Target, a DUF4440 domain-containing protein from a Verrucomicrobiota bacterium (possibly one domain of it): MTHSLQLRFAITLVVFAISPLSRGADSTMQANDEKPIRALIAAMSEAFAKLDAHAFSIVFHEDADFTNVWGMTAHGRKAIEEFHRPLLEGDGSGPIPSFKHAELKVMDTRIRFLRPDVASVDATWTQTGAVQNGHDMGVRKGLLMLIATKQGDDWGIAVMHNMDLPVTK

Starting binder, a nanobody: EVQLVESGGGLVQAGGSLRLSCVASGIDFEDEAGAWYRQPPGNERDWVATIWFGRPFYADSVKGRFTVSRDNAKNTLYLQMNSLEPEDTATYYCWDDYNKIWGQGTLVTVSS

The predicted pose of the binder on its target:
Amino acid sequence: MTHSLQLRFAITLVVFAISPLSRGADSTMQANDEKPIRALIAAMSEAFAKLDAHAFSIVFHEDADFTNVWGMTAHGRKAIEEFHRPLLEGDGSGPIPSFKHAELKVMDTRIRFLRPDVASVDATWTQTGAVQNGHDMGVRKGLLMLIATKQGDDWGIAVMHNMDLPVTK
Amino acid sequence: EVQLVESGGGLVQAGGSLRLSCVASGIDFEDEAGAWYRQPPGNERDWVATIWFGRPFYADSVKGRFTVSRDNAKNTLYLQMNSLEPEDTATYYCWDDYNKIWGQGTLVTVSS
């Protein structure tokens, strides 16, 4: 006489079908579009090294906005060129800094596509050799943030802001 | 032809006020840098004030006493000089950074 009563519970295994994330043409297009955006940033650095305010301005769209570390805003490509001309041409004996002998390095560039034709870019920069009021400004560090937009086949800067970072020396 | 013409200089007693004007012709003052310099008798030309994209800058010796401004409708850069001191005696020059030109100057004499 067998008195073994075993209660068997059927365990229903619920299998969740996990679909792999699709890596479509949008990811490939975004990866390809990083190159022209990085080229805009490189062109800005090259324009500063050549002391060429016009070359700097043409990386911006015609109606772009630029704001410097002092909160001064230039509206439009022409004003952006005119804003940067005394920085690149002056000697720094007055209140407008001179970058004529400065070295600018842009680092840690991070690109985020908000849409296929809109990207935010964050980077850090360092600068040495800027002169203001006849004095070396020392080591400068900052952030830049910009919004790049694609118009037709052409990427350009729509908005750029700079911000000084504290230099703890 | 691009020209800058200063006016408004003269003789004034210490503690007095003057307003200098610099009228540009052949160009438009806009957001470009405009400046005032001064040359005291027997001395080098010293920077006084600058306006650049609407932001004013001042030499320490004039801060709080002088005001630089621009009227784009009149194509004119101004220097309002208050609380004048004998040490402010100089020929005052307008400078346009875009065209790299000086005005002819206007003499300010501050008597004790």
């Amino acid at each position: 006489m067998t008195h073994s009563l075993q209660l068997r519970f059927a365990i229903t295994l619920v299998v969740f079908a996990i679909s792999p994330l699709s890596r479509g043409a949008d990811s490939t297009m975004q990866a390809n579009d990083e190159k022209p955006i990085r080229a805009l940033i490189a062109a800005m650095s090259e324009a500063f090294a050549k002391l060429d305010a016009h070359a700097f301005s043409i990386v911006f769209h015609e109606d772009a906005d630029f704001t410097n570390v002092w909160g001064m805003t230039a509206h439009g490509r022409k004003a952006i060129e005119e804003f940067h001309r005394p920085l690149l041409e002056g000697d720094g004996s007055g209140p407008i800094p001179s970058f004529k002998h400065a070295e600018l390095k842009v680092m840690d560039t991070r690109i985020r596509f908000l849409r296929p034709d809109v990207a935010s870019v964050d980077a850090t920069w360092t600068q040495t050799g800027a002169v203001q009021n006849g004095h070396d400004m020392g080591v400068r560090k900052g952030l830049l943030m910009l919004i790049a937009t694609k118009q037709g086949d052409d990427w350009g800067i729509a908005v750029m802001h700079n911000m000084d970072l504290p230099v703890t020396k | 032809e691009v020209q800058l013409v200063e006016s408004g200089g003269g003789l004034v007693q210490a503690g007095g006020s003057l307003r200098l004007s610099c009228v540009a012709s052949g160009i438009d003052f806009e957001d470009e840098a405009g400046a005032w310099y001064r040359q005291p008798p027997g001395n080098e030309r010293d920077w006084v004030a600058t306006i650049w994209f609407g932001r004013p800058f001042y030499a320490d010796s004039v801060k709080g006493r002088f005001t630089v401004s621009r009227d784009n409708a009149k194509n004119t850069l101004y220097l309002q000089m208050n609380s004048l001191e004998p040490e402010d005696t100089a020929t005052y020059y307008c400078w346009d950074d875009y065209n790299k030109i000086w005005g002819q100057g206007t003499l300010v004499t501050v008597s004790s």

The site on the target had a helical face, with charged Lys78, Glu82 and Arg85 beside nonpolar Ala79, Phe83, Pro86 and Leu87. A strand contributed Met72, Thr73 and Ala74, and loops added Trp70, Pro95 and Ile96. Numbering runs sequentially along each chain and follows no antibody scheme. All structures and outcomes here were computed, and none was tested experimentally. Each step edited the reference, meaning the best design up to that point.

## Step 1: Phe57Leu and Asp97Trp

The binder's Phe57, in CDR2, rested on target Trp70 and Pro95, while Asp97 in CDR3 grazed target Pro86. With Phe57Leu and Asp97Trp, predicted affinity fell, and the starting design remained the reference. The variant could not be placed reliably, so lost aromatic packing and added bulk were both possible causes.

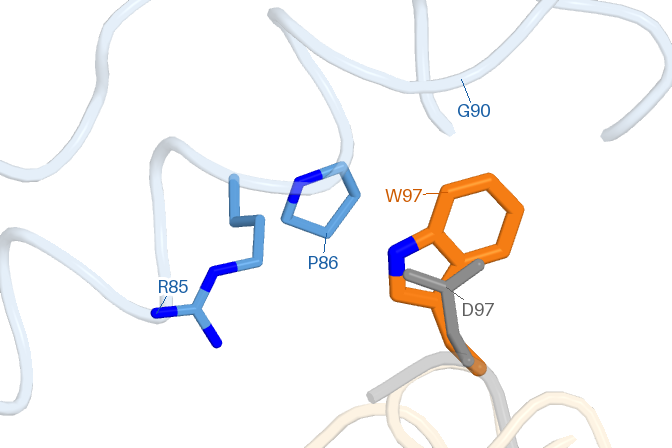
Asp97Trp near target Arg85, Pro86 and Gly90, with the old side chain gray, the new one orange and target residues blue. Each close-up shows one of several predicted models, with close polar atoms joined by dashes; the text follows the consensus of the predictions, so the two can differ.

## Step 2: Asp31Leu and Gly54Gln

Neither Asp31 in CDR1 nor Gly54 in CDR2 had a lasting contact with the target. Asp31Leu and Gly54Gln were predicted to boost binding greatly, and both were carried forward. Leu31 lay against target Ala79 and Glu82, and Gln54 hydrogen-bonded to the backbone and side chain of target Thr73. Two idle positions had joined the interface, and removing a negative charge near Glu82 may also have helped.

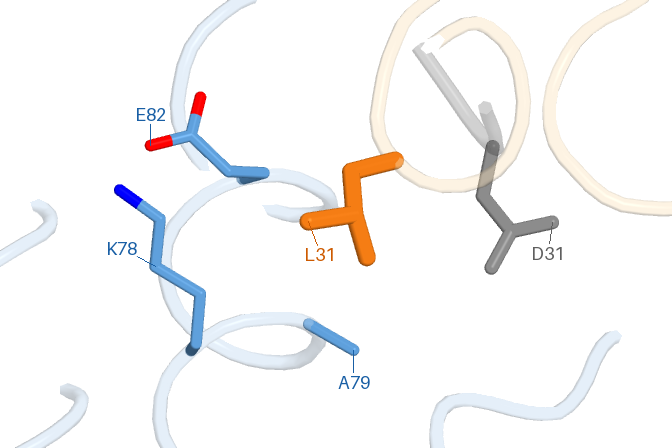
Asp31Leu beside target Lys78, Ala79 and Glu82.

## Step 3: Arg55Lys and Tyr98Arg

Arg55 in CDR2 lay across target Trp70 and Met72, and Tyr98 in CDR3 leaned on target Glu82 and Arg85. The design with Arg55Lys and Tyr98Arg was predicted to bind better and became the reference. Lys55 kept the same partners, while Arg98 formed a salt bridge with Glu82, despite sitting near the positive Arg85. That bridge was a plausible source of the gain, though neither edit was tried alone.

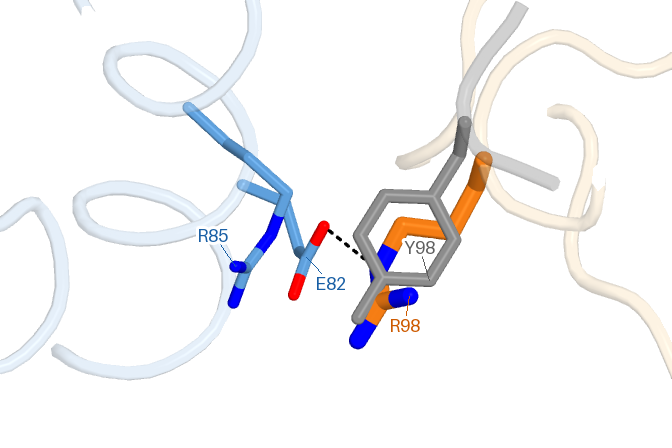
Tyr98Arg with target Glu82 and Arg85.

## Step 4: Leu31Trp, Gln54Leu and Arg98Glu

These edits replaced Leu31, now touching target Lys78, Ala79 and Glu82; Gln54, bonded to target Thr73; and Arg98, paired with target Glu82. Predicted affinity fell steeply, and the reference stood. No dependable pose emerged. Glutamate at 98 would face a like charge, leucine's side chain cannot hydrogen-bond, and tryptophan may have crowded the helix.

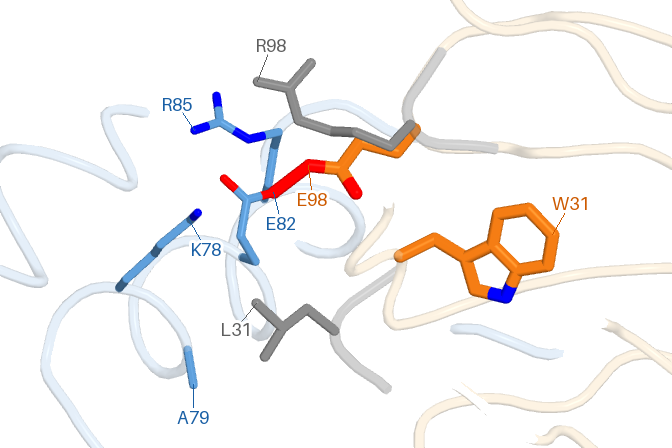
Arg98Glu and Leu31Trp near target Lys78, Ala79, Glu82 and Arg85.

## Step 5: Leu31Asn and Arg98Lys

Leu31Asn and Arg98Lys changed two binder residues that met target Glu82, one by packing and one by charge. The pair was predicted to be tolerated, with no clear gain, and was not kept. Lys98 preserved the salt bridge, suggesting that either positive side chain could serve. Asn31 still touched target Ala79 and Glu82 but not Lys78, so that contact seemed dispensable.

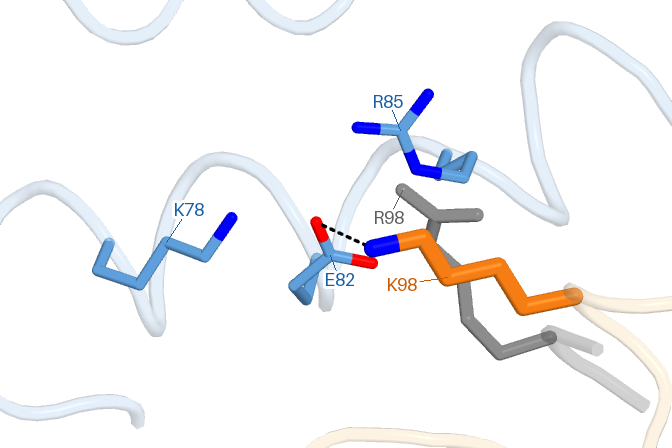
Arg98Lys among target Lys78, Glu82 and Arg85.

## Step 6: Gln54Val and Lys55Arg

In CDR2, Gln54 bonded to target Thr73, and Lys55 covered target Trp70 and Met72. Gln54Val with Lys55Arg was predicted to be severely damaging and was dropped. The binding pose was uncertain. Because arginine at 55 had fitted earlier designs, suspicion fell mainly on valine, which is nonpolar and branches close to the backbone.

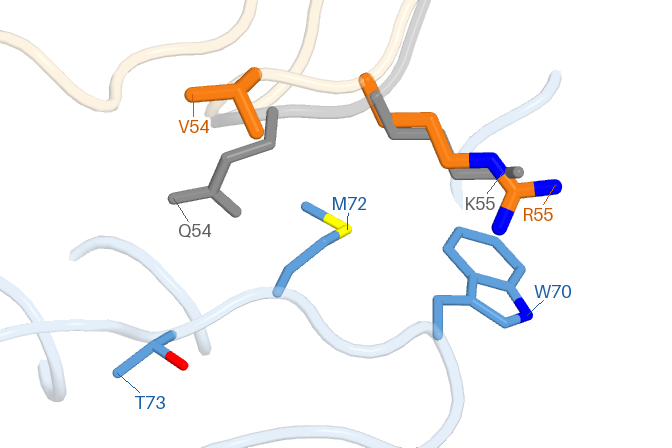
Lys55Arg and Gln54Val by target Trp70, Met72 and Thr73.

## Step 7: Asp28Thr and Leu31His

Both edits lay in CDR1, where Asp28 had no regular partner and Leu31 touched target Lys78, Ala79 and Glu82. The variant was predicted to bind worse, leaving the reference in place. Thr28 stayed out of contact, and His31 reached Ala79 and Glu82. Elsewhere, binder Trp52 picked up target Trp70, and binder Glu32 came near target Glu82. That repulsion, or a poorer fit of histidine's ring, may have contributed.

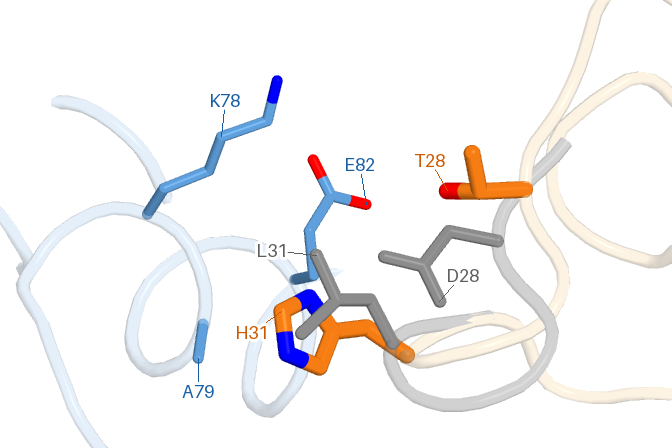
Leu31His and Asp28Thr alongside target Lys78, Ala79 and Glu82.

## Step 8: Thr50Asn and Phe57Asp

Thr50 and Phe57 of CDR2 both met target Pro95, and Phe57 also met target Trp70. Thr50Asn and Phe57Asp were predicted to diminish binding sharply and were discarded. No trustworthy complex was obtained, but a small, charged aspartate would be a poor substitute for an aromatic ring against these largely nonpolar residues.

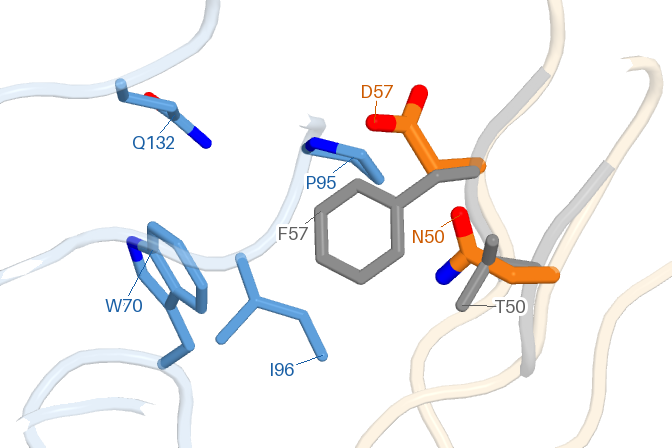
Thr50Asn and Phe57Asp, laid onto the reference's pose, near target Trp70, Pro95 and Ile96.

## Step 9: Glu32Val and Gln54Asn

Glu32Val altered a CDR1 residue with no consistent contact, and Gln54Asn shortened the amide bonded to target Thr73. Predicted affinity hardly moved, so the reference was retained. Val32 only brushed target Glu82, and Asn54 skimmed target Gly71, Met72 and Thr73 without the hydrogen bonds. Those bonds were apparently not essential, unless the valine offset their loss.

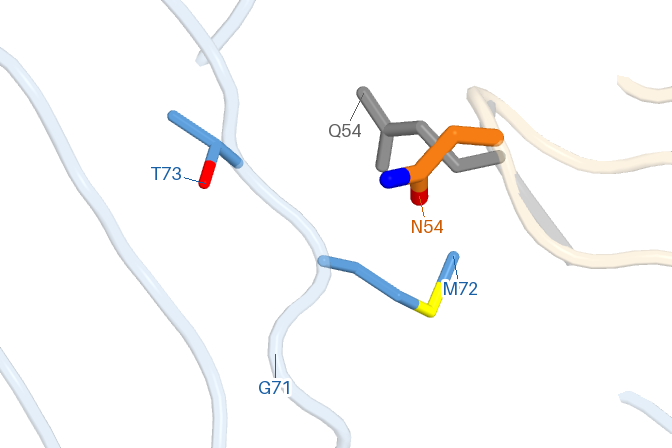
Gln54Asn next to target Gly71, Met72 and Thr73.

## Step 10: Leu31His and Gln54Arg

Here Leu31, on the target helix, became histidine, and Gln54, on target Thr73, became arginine. A large fall in predicted affinity ruled the pair out. His31 touched target Ala79 and Glu82, while Arg54 found no stable partner. The loss exceeded that of step 7, which also contained His31, hinting that arginine suited position 54 poorly.

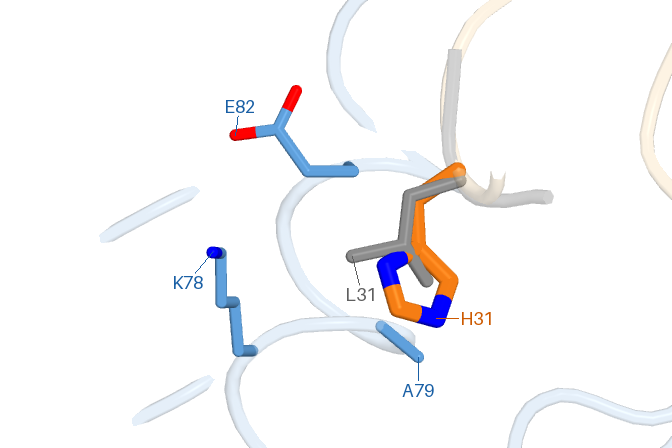
Leu31His facing target Lys78, Ala79 and Glu82.

## Step 11: Glu32Val, Ala33Val and Gly34Leu

Of these CDR1 neighbors, only Ala33 reached the target, just grazing Ile96. Together the edits were predicted to be advantageous, and all three entered the reference. Val33 nestled against target Pro86 and Ile96, whereas Val32 and Leu34 made no persistent contact. Binder Asp28 gained a salt bridge with target Lys78, binder Trp52 gained target Trp70, and binder Thr50 left target Pro95. Fuller nonpolar packing or a subtly reshaped loop could have explained the gain.

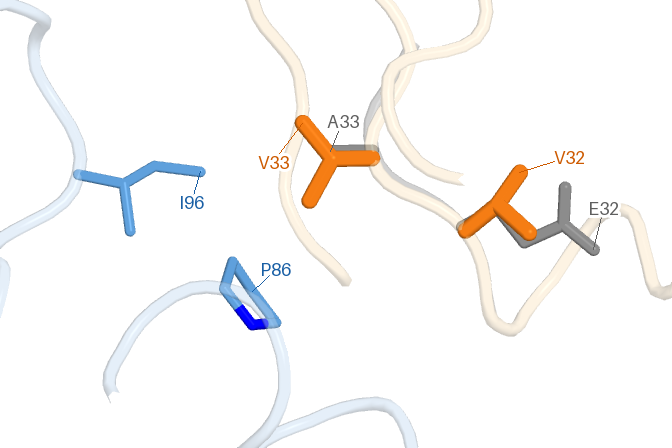
Ala33Val and Glu32Val with target Pro86 and Ile96.

## Step 12: Leu31Asp and Gln54Asn

Binder Leu31 still spanned target Lys78, Ala79 and Glu82, and Gln54 still held target Thr73. Leu31Asp with Gln54Asn was predicted to bind worse and was set aside. Asp31 kept only Ala79, and Asn54 disengaged. Binder Asp28 also lost its salt bridge, and binder Phe53 lost target Glu82. Since Asn54 had been tolerated in step 9, a negative charge near Glu82 was the likelier cause.

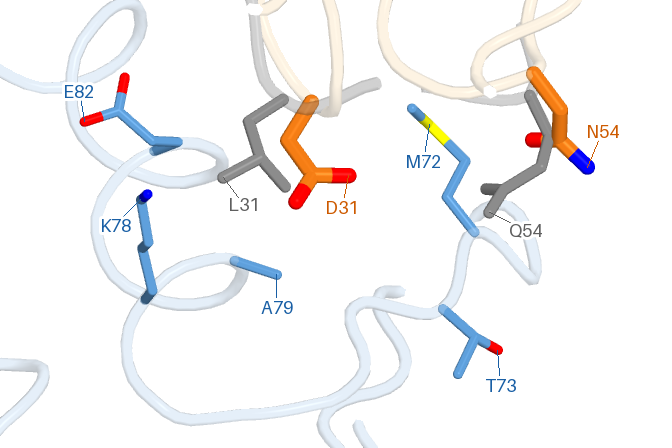
Leu31Asp and Gln54Asn near target Thr73, Lys78, Ala79 and Glu82.

## Step 13: Trp52Phe, Phe53Lys and Gln54Leu

In CDR2, Trp52 sat among target Trp70, Met72, Phe83, Pro86 and Leu87 and hydrogen-bonded to the Phe83 backbone. Phe53 covered target Ala74, Ala79, Glu82 and Phe83, and Gln54 bonded to target Thr73. When all three were replaced, predicted affinity fell drastically, and the reference held. The variant had no convincing pose, perhaps because it gave up hydrogen-bonding groups and put a charge on a mostly nonpolar patch.

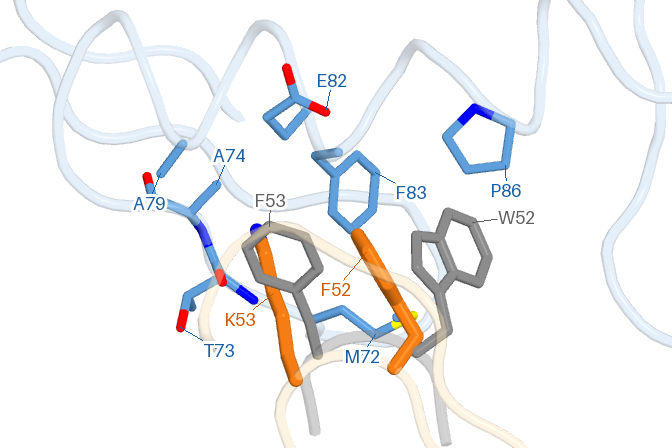
Trp52Phe and Phe53Lys, laid onto the reference's pose, by target Met72, Ala79, Phe83 and Pro86.

## Step 14: Leu31Ala and Phe57Tyr

Leu31Ala trimmed a side chain lying along the target helix, and Phe57Tyr added a hydroxyl to the ring on target Trp70 and Pro95. This variant was predicted to bind far worse and was not adopted. Ala31 retained only target Glu82, and Tyr57 only Pro95. Alanine was probably too short to reach target Ala79, and the hydroxyl may have shifted the ring off Trp70.

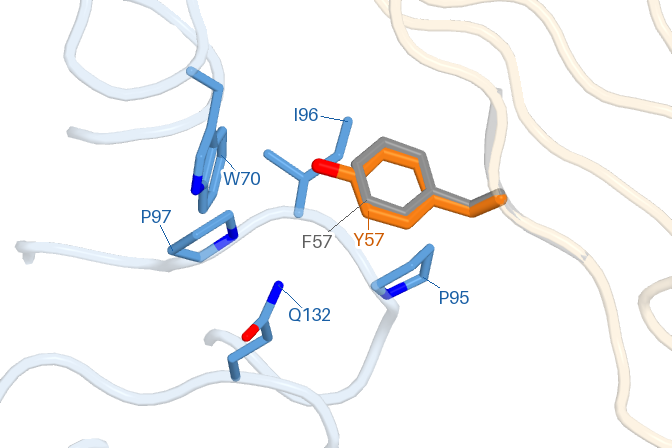
Phe57Tyr amid target Trp70, Pro95, Ile96 and Pro97.

## Step 15: Lys55Glu, Phe57Asp and Arg98Asn

Binder Lys55 and Phe57 shared target Trp70, while Arg98 bridged to target Glu82. Substituting all three was predicted to be highly damaging, and none of the edits was kept. The pose was unresolved, but two acids would be costly to bury against Trp70, and neutral asparagine cannot form a salt bridge.

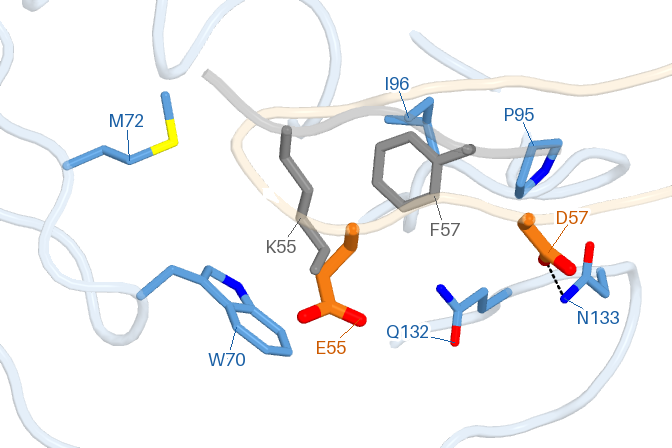
Phe57Asp and Lys55Glu around target Trp70, Met72 and Pro95.

## Step 16: Leu31Ala and Arg98Tyr

Both edits faced the target helix, where Leu31 covered target Ala79 and its neighbors and Arg98 engaged target Glu82 and Arg85. They were predicted to diminish binding greatly, so the reference stayed. Ala31 touched only Glu82, and Tyr98 only Arg85. Reduced packing and the missing salt bridge could each have mattered.

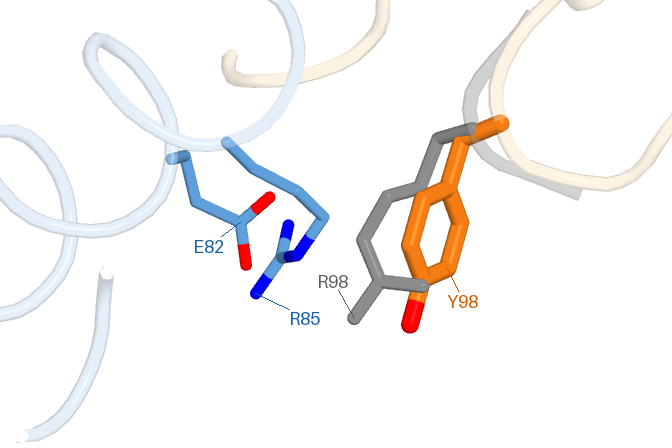
Arg98Tyr opposite target Glu82 and Arg85.

## Step 17: Val33Leu and Trp52Val

Val33Leu enlarged the binder residue on target Pro86 and Ile96, and Trp52Val shrank the one nestled among target Trp70, Phe83 and their neighbors. Predicted affinity plunged, and both were rejected. The new contacts could not be read with confidence, but valine could hardly fill the tryptophan's space or supply its hydrogen bond.

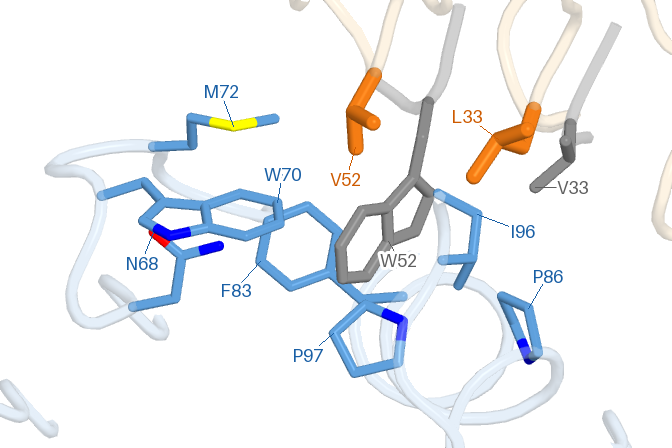
Trp52Val and Val33Leu with target Trp70, Met72, Phe83, Pro86 and Ile96.

## Step 18: Asp28Glu, Leu31Thr and Phe57Ile

Binder Asp28 paired with target Lys78, Leu31 lay on the same helix, and Phe57 met target Trp70 and Pro95. The edited design was predicted to bind much worse and did not replace the reference. Glu28 merely grazed Lys78, Thr31 kept target Ala79 and Glu82, and Ile57 held only Pro95. Losing the salt bridge and the Trp70 contact may both have contributed.

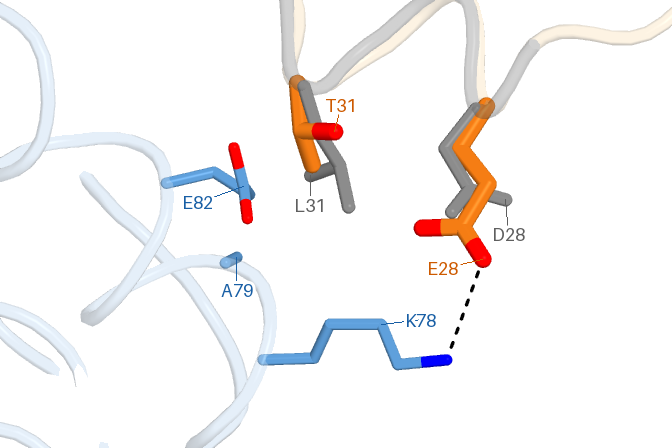
Leu31Thr and Asp28Glu against target Lys78, Ala79 and Glu82.

## The resulting design

The best design overall: EVQLVESGGGLVQAGGSLRLSCVASGIDFELVVLAWYRQPPGNERDWVATIWFQKPFYADSVKGRFTVSRDNAKNTLYLQMNSLEPEDTATYYCWDDRNKIWGQGTLVTVSS

It carried Asp31Leu, Glu32Val, Ala33Val, Gly34Leu, Gly54Gln, Arg55Lys and Tyr98Arg. It was predicted to bind far better than the start, through a confidently modelled interface.

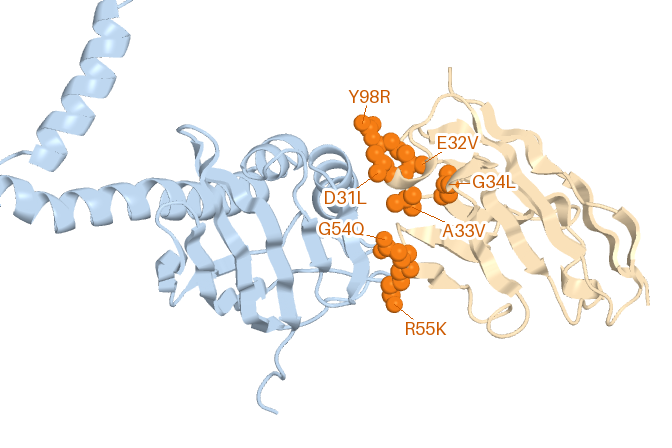
The final complex, with the target pale blue, the binder pale orange and side chains that differ from the start as orange spheres.

Edits always came in groups, so preferences at single positions are inferences. The predictions favored an aromatic CDR2 core: Trp52 and Phe53 around target Phe83, and Phe57 on target Trp70 and Pro95. Binder Val33, Lys55 and framework Trp47 extended that packing. Along the target helix, they favored leucine at binder position 31, with asparagine tolerated, together with complementary charges: Asp28 for target Lys78, and arginine or lysine at 98 for target Glu82. At 54 they favored an amide beside target Thr73.

Designs fared worse in the predictions when they replaced the core aromatics, even with similar rings, put acids at 31, 55, 57 or 98, carried alanine, threonine or a ring at 31, or placed valine, leucine or arginine at 54.